The target is the ESAT-6-like protein from Mycobacterium, and the binder is a small designed protein of 93 residues.

Target sequence: MVVTSAENDAGGRSLQIIPERVDSLAGEIGAATAQFGNALRGVDDEVRNLLGTGWQGTPGSQFHDAFVEWHNGASKVVSGMTELVEALRTAAQSFHNADQPR

Starting binder sequence: SIEKAFRALVDVLEALLEIMDKLGLLDADEIEDFVDGLRSGDMDSDDVREFAEKIAKSRKKFGPFSFLFDPAKKLLTLIIIFIDYENESDDDD

Co-folded model of the target and the binder:
Amino acid sequence: MVVTSAENDAGGRSLQIIPERVDSLAGEIGAATAQFGNALRGVDDEVRNLLGTGWQGTPGSQFHDAFVEWHNGASKVVSGMTELVEALRTAAQSFHNADQPR
Amino acid sequence: SIEKAFRALVDVLEALLEIMDKLGLLDADEIEDFVDGLRSGDMDSDDVREFAEKIAKSRKKFGPFSFLFDPAKKLLTLIIIFIDYENESDDDD
């Protein structure tokens, strides 16, 4: 996570707040990633139905090629965001396991 | 069926843009305005191209999250294909 390096504002208690914010952010990103995965399965079903019913002609051929390439990229988004969520949760758990006063 | 596929693509786009918003990479207000315009049918393909260019101009600011740009840009291209197809299909007869 490369958000901000605002360590110049050493106001004291920022480390004690960060674990709770990190866990909350992981939850929000996790929920958004899950919604993306669900929507991806939904569009996969609808596109297969459209192409399976014989949507043809120039737009159908162009769409098929673009959709396959996009779907590969979309799968990488899901994988990358899932890894980010796991990393955020691990970081938050490490602060908790370090027996900090939070 | 085409309409359902278009709506499904817009749903995927909204979810992807929301991930970008949660990462602090895009403004939520811009996302909502754009997605609402797509869903209401008020946008043409030039409107979508303008949004894609706006995102592309911010590409370097994403840093380690730049892997999100290519899927987003390609998804916008798929949406353009649907919009152009519907406009050509609806004009005649």

Every structure and every binding outcome described here was computed, and none was measured in a laboratory.

The first round tested one mutation in the starting design, which served as the first template, meaning the best design so far. A5V: no change in predicted binding. Position 5 lies near the beginning of the binder's helix 1, where A5 made only light contact with the target's V43, E46 and L50. V5 sat more firmly against E46 and L50 and reached V47, but the binder's A8 lost its contact with E46 and its I81 lost F63. The extra nonpolar surface was probably offset by those losses. The template stayed as it was.

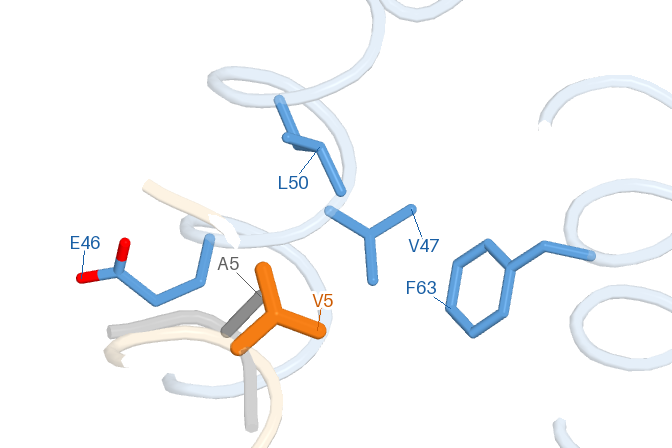
Close-up of A5V, with the old side chain in gray, the new one in orange and the target's E46, V47, L50 and F63 in blue. Throughout, dashed lines are the polar contacts of just the one model drawn; only those that persist from model to model count as bonds in the text.

The next round turned to the loop just before the binder's helix 4. As a result of F65W, affinity toward the target was predicted to be lost. In the template, F65 rested against the target's L84, one nonpolar side chain against another. With W65 the model could not place the binder reliably, so there are no new contacts to compare. Tryptophan is also nonpolar and aromatic, but it is larger, and its size may be what this spot did not accommodate. F65 was kept.

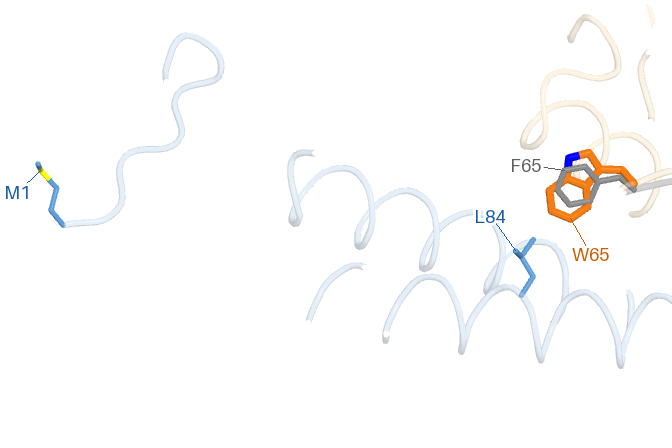
Close-up of F65W, with the target's M1 and L84.

A15L in the binder was expected to leave affinity for the target intact. Position 15 is in the middle of helix 1, where the small A15 lay against the target's F36. L15 kept that contact and added one with Q35. A larger nonpolar side chain was evidently tolerated beside the phenylalanine, but Q35 is polar, and touching it probably offered leucine little. The template did not change.

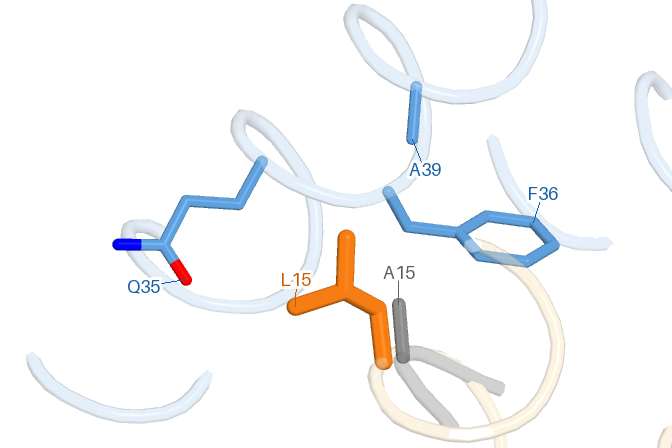
Close-up of A15L, with the target's Q35, F36 and A39.

Two helix 1 positions already seen were then changed together. A5I with A15E: a worse binder, by prediction. A5 had touched V43, E46 and L50 lightly, and A15 had sat against F36. The model gave no trustworthy placement for the double mutant, so its contacts cannot be read. Since V5 and L15 had each been neutral, the likelier culprit is the negative charge that E15 would bring toward the nonpolar ring of F36. Still, the two mutations were never separated, and I5 may have contributed. Neither was carried forward.

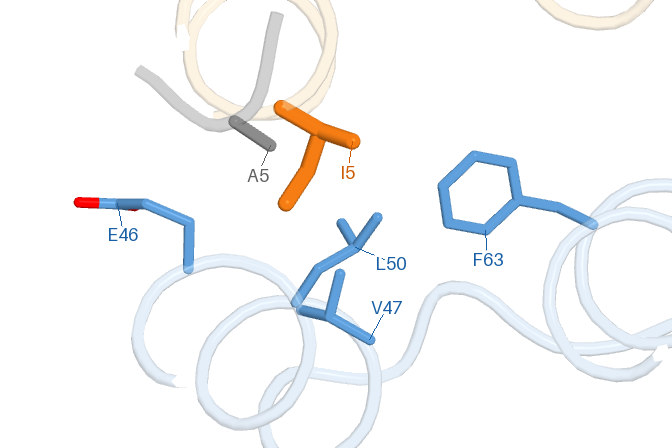
Close-up of A5I, with the target's E46, V47, L50 and F63.

The following round paired the start of helix 1 with the far end of helix 4. As a result of K4N and Y85S, affinity toward the target was predicted to be gained. K4 had lain against the target's E46, and N4 kept only a slight touch there. Y85 had formed a hydrogen bond to W55 and also contacted P59; S85 retained contact with W55 alone. Elsewhere, the binder's K22 came up against E28, a pairing of opposite charges that may have helped. On the whole the listed contacts shrank, so they do not account for the gain, nor do they say which mutation earned it. Both entered the template.

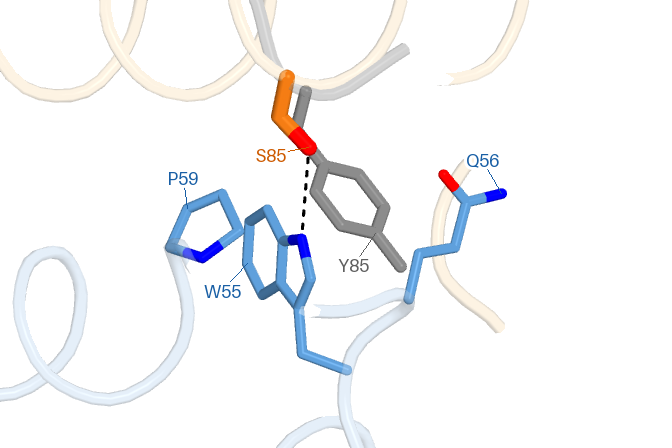
Close-up of Y85S, with the target's W55, Q56 and P59.

One of those positions was then tested by itself, with N4 left in place. S85Y in the binder was expected to lower affinity for the target, and by a large margin. S85 had been in contact with W55; with Y85 restored, the binder could not be placed with confidence. This round isolates position 85: once N4 was present, serine was strongly preferred to tyrosine. A bulky aromatic ring may crowd the end of helix 4 in this version of the design, although the contacts cannot confirm it. S85 stayed.

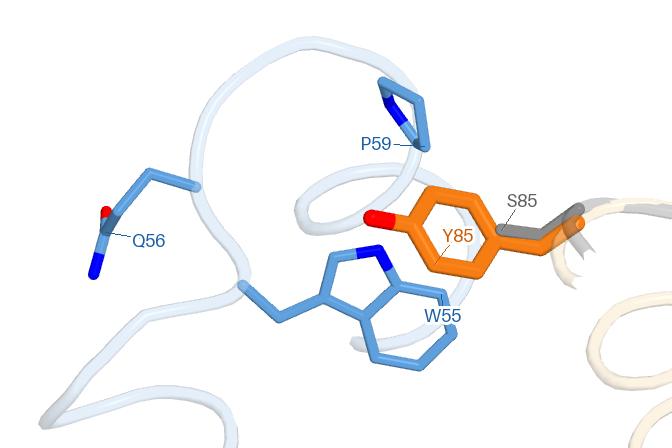
Close-up of S85Y, with the target's W55, Q56 and P59.

Attention returned to the first turns of helix 1. I2A with N4R: a better binder, again by prediction. I2 had rested on the target's L50, while A2 made only slight contact with L50 and W55. N4 had scarcely met E46, and R4 lay firmly against it. Arginine is positively charged and glutamate negatively charged, so their attraction is a plausible source of the gain. The binder's V12 also reached L40, while F65 lost L84 and F67 lost G80. Because the mutations came together, A2's share is unknown. Both joined the template.

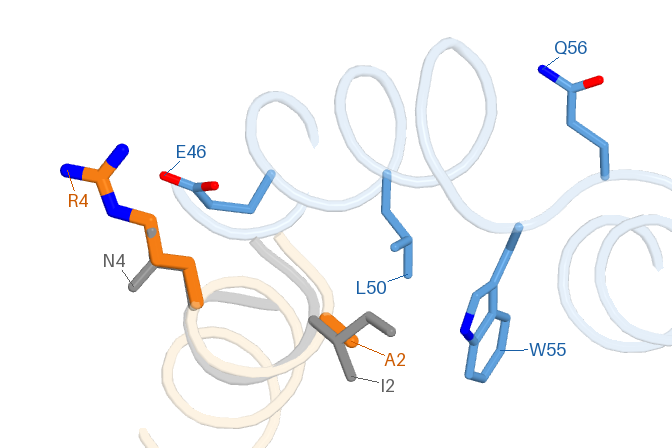
Close-up of I2A and N4R, with the target's E46, L50, W55 and Q56.

Helix 4 was next, at a position facing the target's W70. As a result of L75S, affinity toward the target was predicted to be lost, and heavily. L75 had placed a nonpolar side chain against the W70 ring. S75 is smaller and carries a polar hydroxyl, a poorer partner for that surface. The model did not settle on a dependable arrangement for the mutant, so this reason remains an inference. L75 remained in the template.

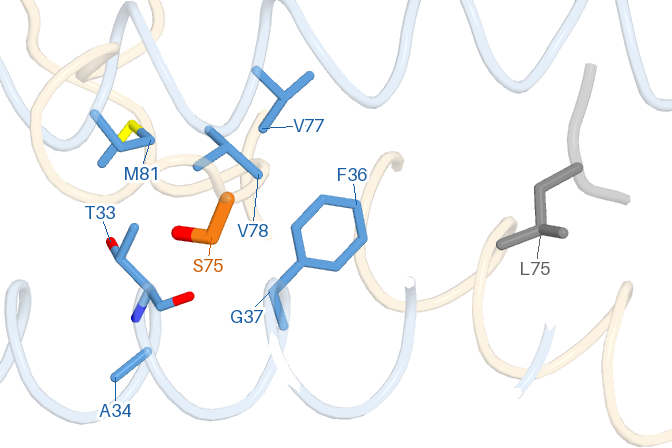
Close-up of L75S, with the variant laid onto the earlier design's pose, and the target's T33, A34, F36, G37, V77, V78 and M81.

L78H in the binder was expected to lower affinity for the target, also by a large margin. L78, one helical turn beyond position 74, had contacted F63, A66, F67 and W70, a largely nonpolar group. The side chain of H78 formed a hydrogen bond to the backbone of A66 and kept contact with A66 and W70, but it lost F63 and F67. The binder's A5 also lost E46. A polar ring in nonpolar surroundings was probably a poor exchange, even with a hydrogen bond in return. L78 stayed.

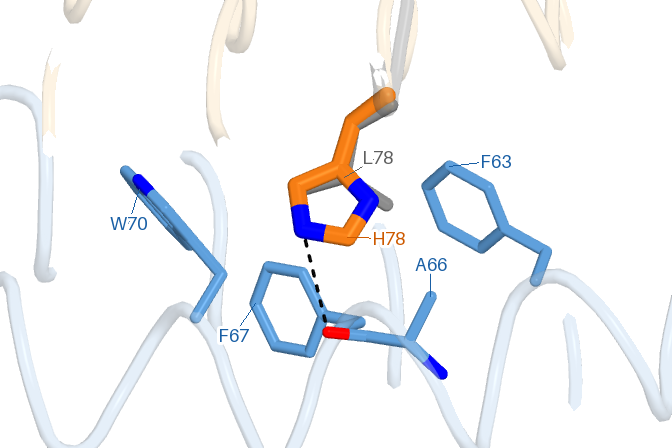
Close-up of L78H, with the target's F63, A66, F67 and W70.

Position 75 was then tried with a different residue. L75G: a better binder, as predicted. Glycine has no side chain, so the contact L75 had made with W70 dwindled to a light touch, while the binder's F67 regained G80. Set beside the failure of S75, this shows that simply removing leucine's bulk was not the problem; the hydroxyl of serine may have been. The contacts do not explain why G75 should surpass leucine, and glycine often loosens a helix, so the gain is best accepted with some caution. G75 entered the template.

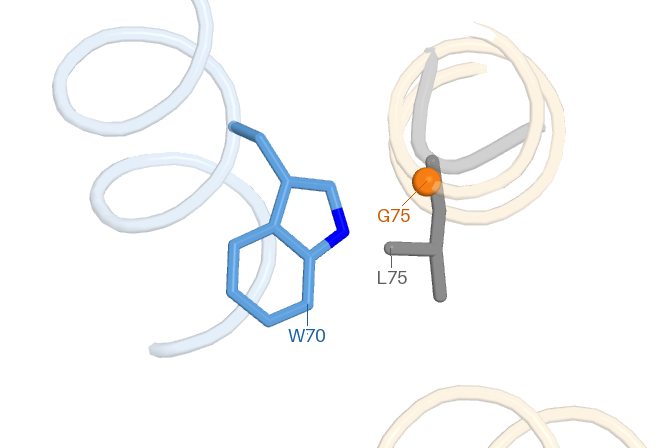
Close-up of L75G, with the target's W70.

The next mutation sat one turn earlier in helix 4. As a result of P71V, affinity toward the target was predicted to be gained. P71 had contacted G73 and V77, and its backbone had made a hydrogen bond to W70. V71 preserved all of this and added A74. Nearby, the binder's L68 picked up the target's M81, while F67 gave up G80 and M81. A nonpolar side chain that covers a little more of this nonpolar patch is a reasonable explanation. V71 was carried forward.

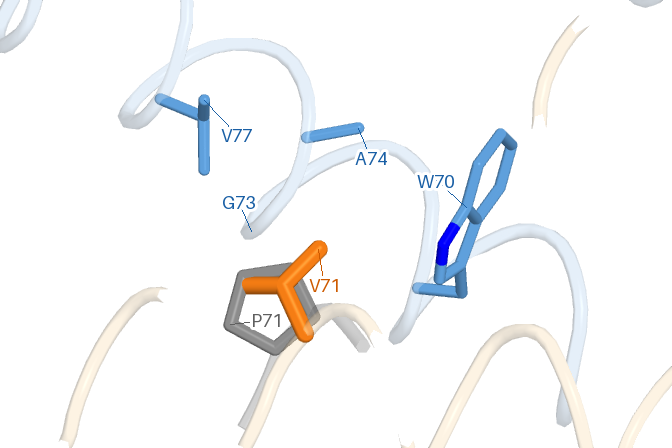
Close-up of P71V, with the target's W70, G73, A74 and V77.

Two distant positions changed together in the next round. V12S with S85E in the binder was expected to lower affinity for the target. V12, in the middle of helix 1, had touched F36, A39, L40, V43 and W70. The side chain of S12 made a hydrogen bond to the backbone of A39 and still met W70, but its contacts with F36, L40 and V43 were gone. E85 kept W55 and added P59, while the backbone hydrogen bond from the binder's V71 to W70 disappeared. Putting a polar side chain among nonpolar neighbors is the likelier cause, though this round alone cannot separate the two mutations. The template was unchanged.

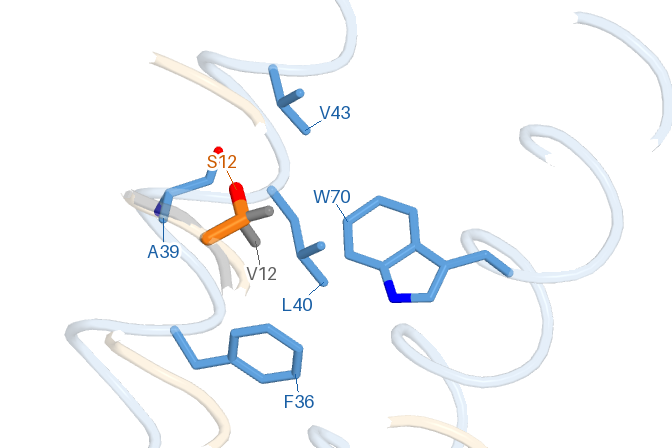
Close-up of V12S, with the target's F36, A39, L40, V43 and W70.

L78R: a much worse binder, by prediction. L78 had filled the space among F63, A66, F67 and W70. R78 made only faint contact with the first three and none with W70. Other contacts shifted too: the binder's L9 moved from F63 to W70, K74 lost E69, and E86 lost its hydrogen bond to W55. As with H78, a polar side chain was a poor replacement for leucine here, and arginine also brought a charge. L78 was retained.

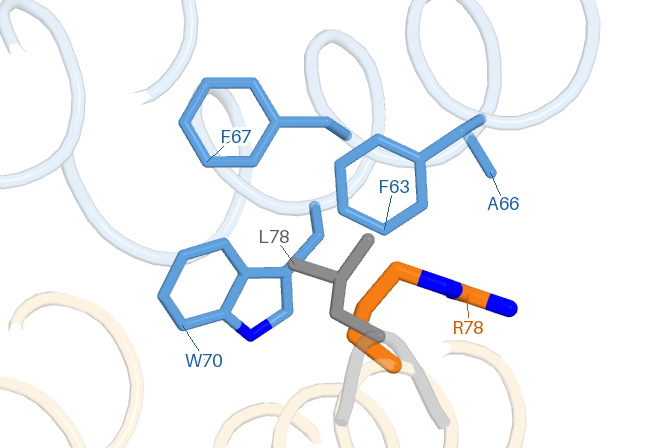
Close-up of L78R, with the target's F63, A66, F67 and W70.

Farther along helix 4, one nonpolar residue replaced another. As a result of F82L, affinity toward the target was predicted to be lost. F82 had lain against W55 and F63, and L82 touched the same two residues. The recorded difference was elsewhere: the binder's E86 lost its hydrogen bond to W55. Leucine has no aromatic ring to set against two aromatic neighbors, which may also have counted. F82 stayed.

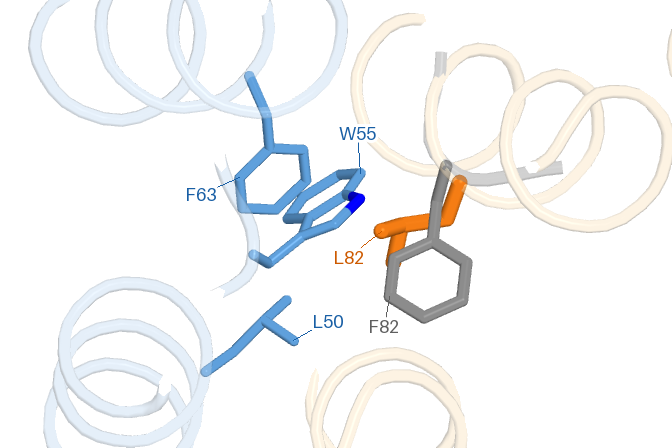
Close-up of F82L, with the target's L50, W55 and F63.

The next pair lay away from the interface, one mutation late in helix 1 and the other in the loop near the binder's end. D21V with D90R was expected to leave affinity for the target intact. Neither aspartate had a steady contact with the target, and neither V21 nor R90 acquired one. The binder's I81 did gain Q62, with no visible benefit. Residues that do not meet the target would be expected to have little direct effect on binding. The template did not change.

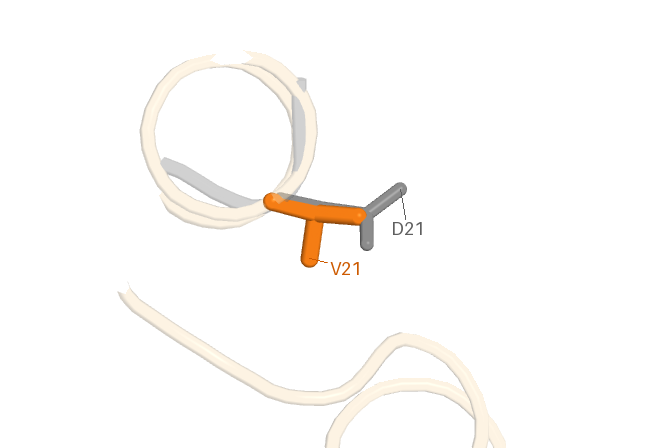
Close-up of D21V, where no target residue is close enough to be drawn.

L23W: a much worse binder, as predicted. L23, near the end of helix 1, had contacted I29 and M81 of the target. W23 kept both and added L84, so the list of contacts grew while the prediction fell sharply. The contacts therefore do not explain the result. Tryptophan's much greater bulk may have strained the fit in a way such a list does not show. L23 was kept.

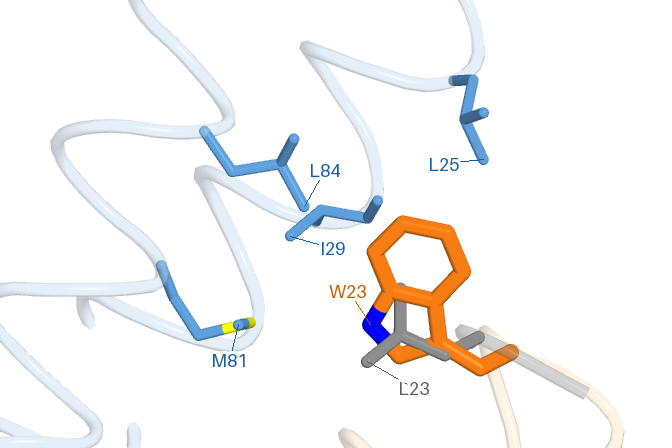
Close-up of L23W, with the target's L25, I29, M81 and L84.

Two helix 4 positions were then changed at once. As a result of I81M and S85E, affinity toward the target was predicted to be neither gained nor lost. The binder's I81 had touched F63; its replacement, M81, touched Q62, F63 and A66. E85 again met both W55 and P59, where S85 had met only W55. Against these additions, the binder's L9 lost F63. Exchanging one nonpolar side chain for another at position 81 probably changed little. The neutral result also suggests that E85 was not the main fault in its earlier pairing with S12, though it does not prove it. The template stood.

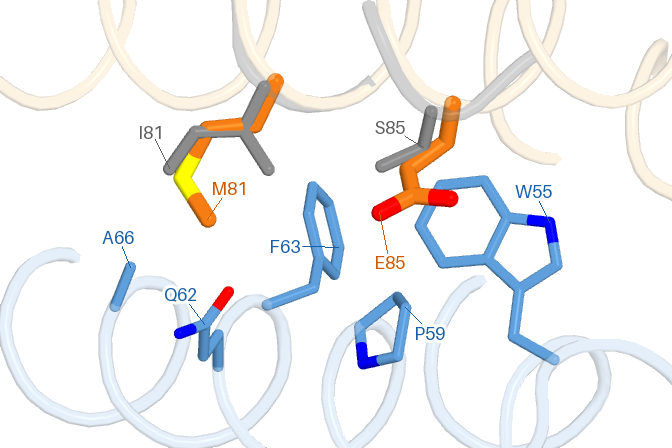
Close-up of I81M and S85E, with the target's W55, P59, Q62, F63 and A66.

The last round returned to helix 1. A5L with A8K in the binder was expected to lower affinity for the target. A5 had touched E46 and L50; L5 added W55 and F63. K8 met V43 and E46, just as A8 had, and the backbone of the binder's S1 formed a hydrogen bond to E46. But L9 lost V43, and both F82 and S85 lost W55. The larger side chains may have disturbed neighbors that were already well placed, and the round cannot say which of the two did more. Neither was kept.

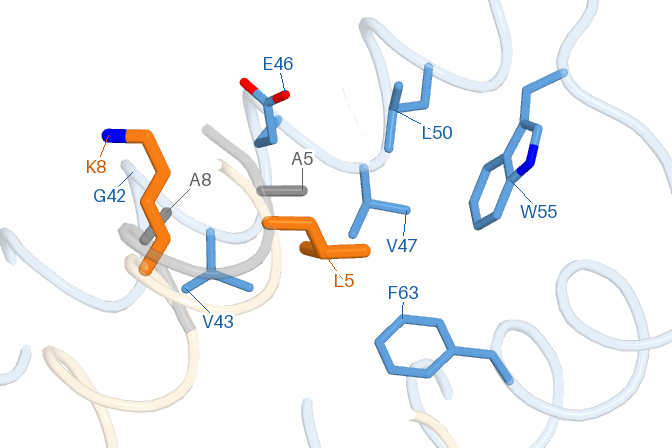
Close-up of A5L and A8K, with the target's G42, V43, E46, V47, L50, W55 and F63.

The overall best was therefore the design that emerged from the P71V round. It differs from the starting binder by I2A, K4R, P71V, L75G and Y85S, and its predicted binding is far better than that of the start.

Final binder sequence: SAERAFRALVDVLEALLEIMDKLGLLDADEIEDFVDGLRSGDMDSDDVREFAEKIAKSRKKFGPFSFLFDVAKKGLTLIIIFIDSENESDDDD

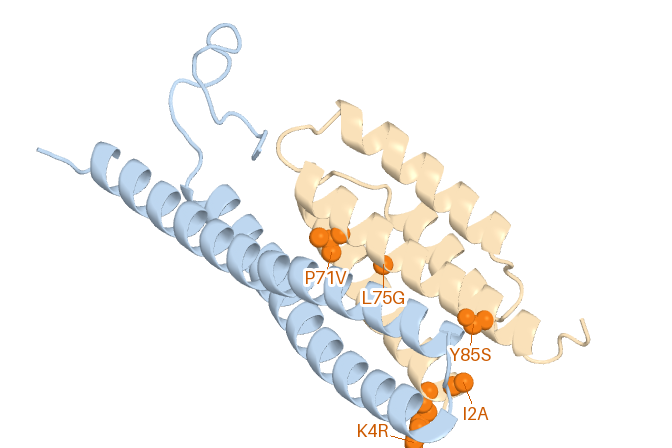
The whole final complex, with the target in pale blue, the binder in pale orange and the side chains that differ from the start shown as orange spheres.

What this target wants, according to the predictions, is two binder helices presenting mostly nonpolar side chains. The clearest requirement is at position 78, where leucine sits among F63, A66, F67 and W70, and where both histidine and arginine were strongly disfavored. Position 12 also appears to need a nonpolar residue, facing F36, A39, L40, V43 and W70, though serine was tried there only alongside another mutation. Position 82 favors phenylalanine over leucine beside W55 and F63. Position 71 favors valine over proline, and position 81 seems to accept either isoleucine or methionine.

Size matters as much as polarity. Tryptophan was disfavored at positions 23 and 65, despite being nonpolar. At position 5, alanine is a sound choice: valine brought no gain, and isoleucine and leucine appeared only in pairs that did worse. Position 15 tolerates alanine or leucine, while glutamate there is suspect but was not tested alone. At position 75, glycine was favored over leucine and serine was strongly disfavored, a pattern the contacts do not fully explain.

Charge has its place at the edge. In the final model, R4 forms a salt bridge with the target's E46, and K74 forms one with E69; the first arrived together with A2, and the second was never tested by mutation. Near W55, serine at position 85 is favored over tyrosine, and glutamate may be tolerated. The predictions thus favor keeping the nonpolar center intact, placing positive charge opposite the target's glutamates, and avoiding both polar residues in the center and oversized ones where the fit is already close.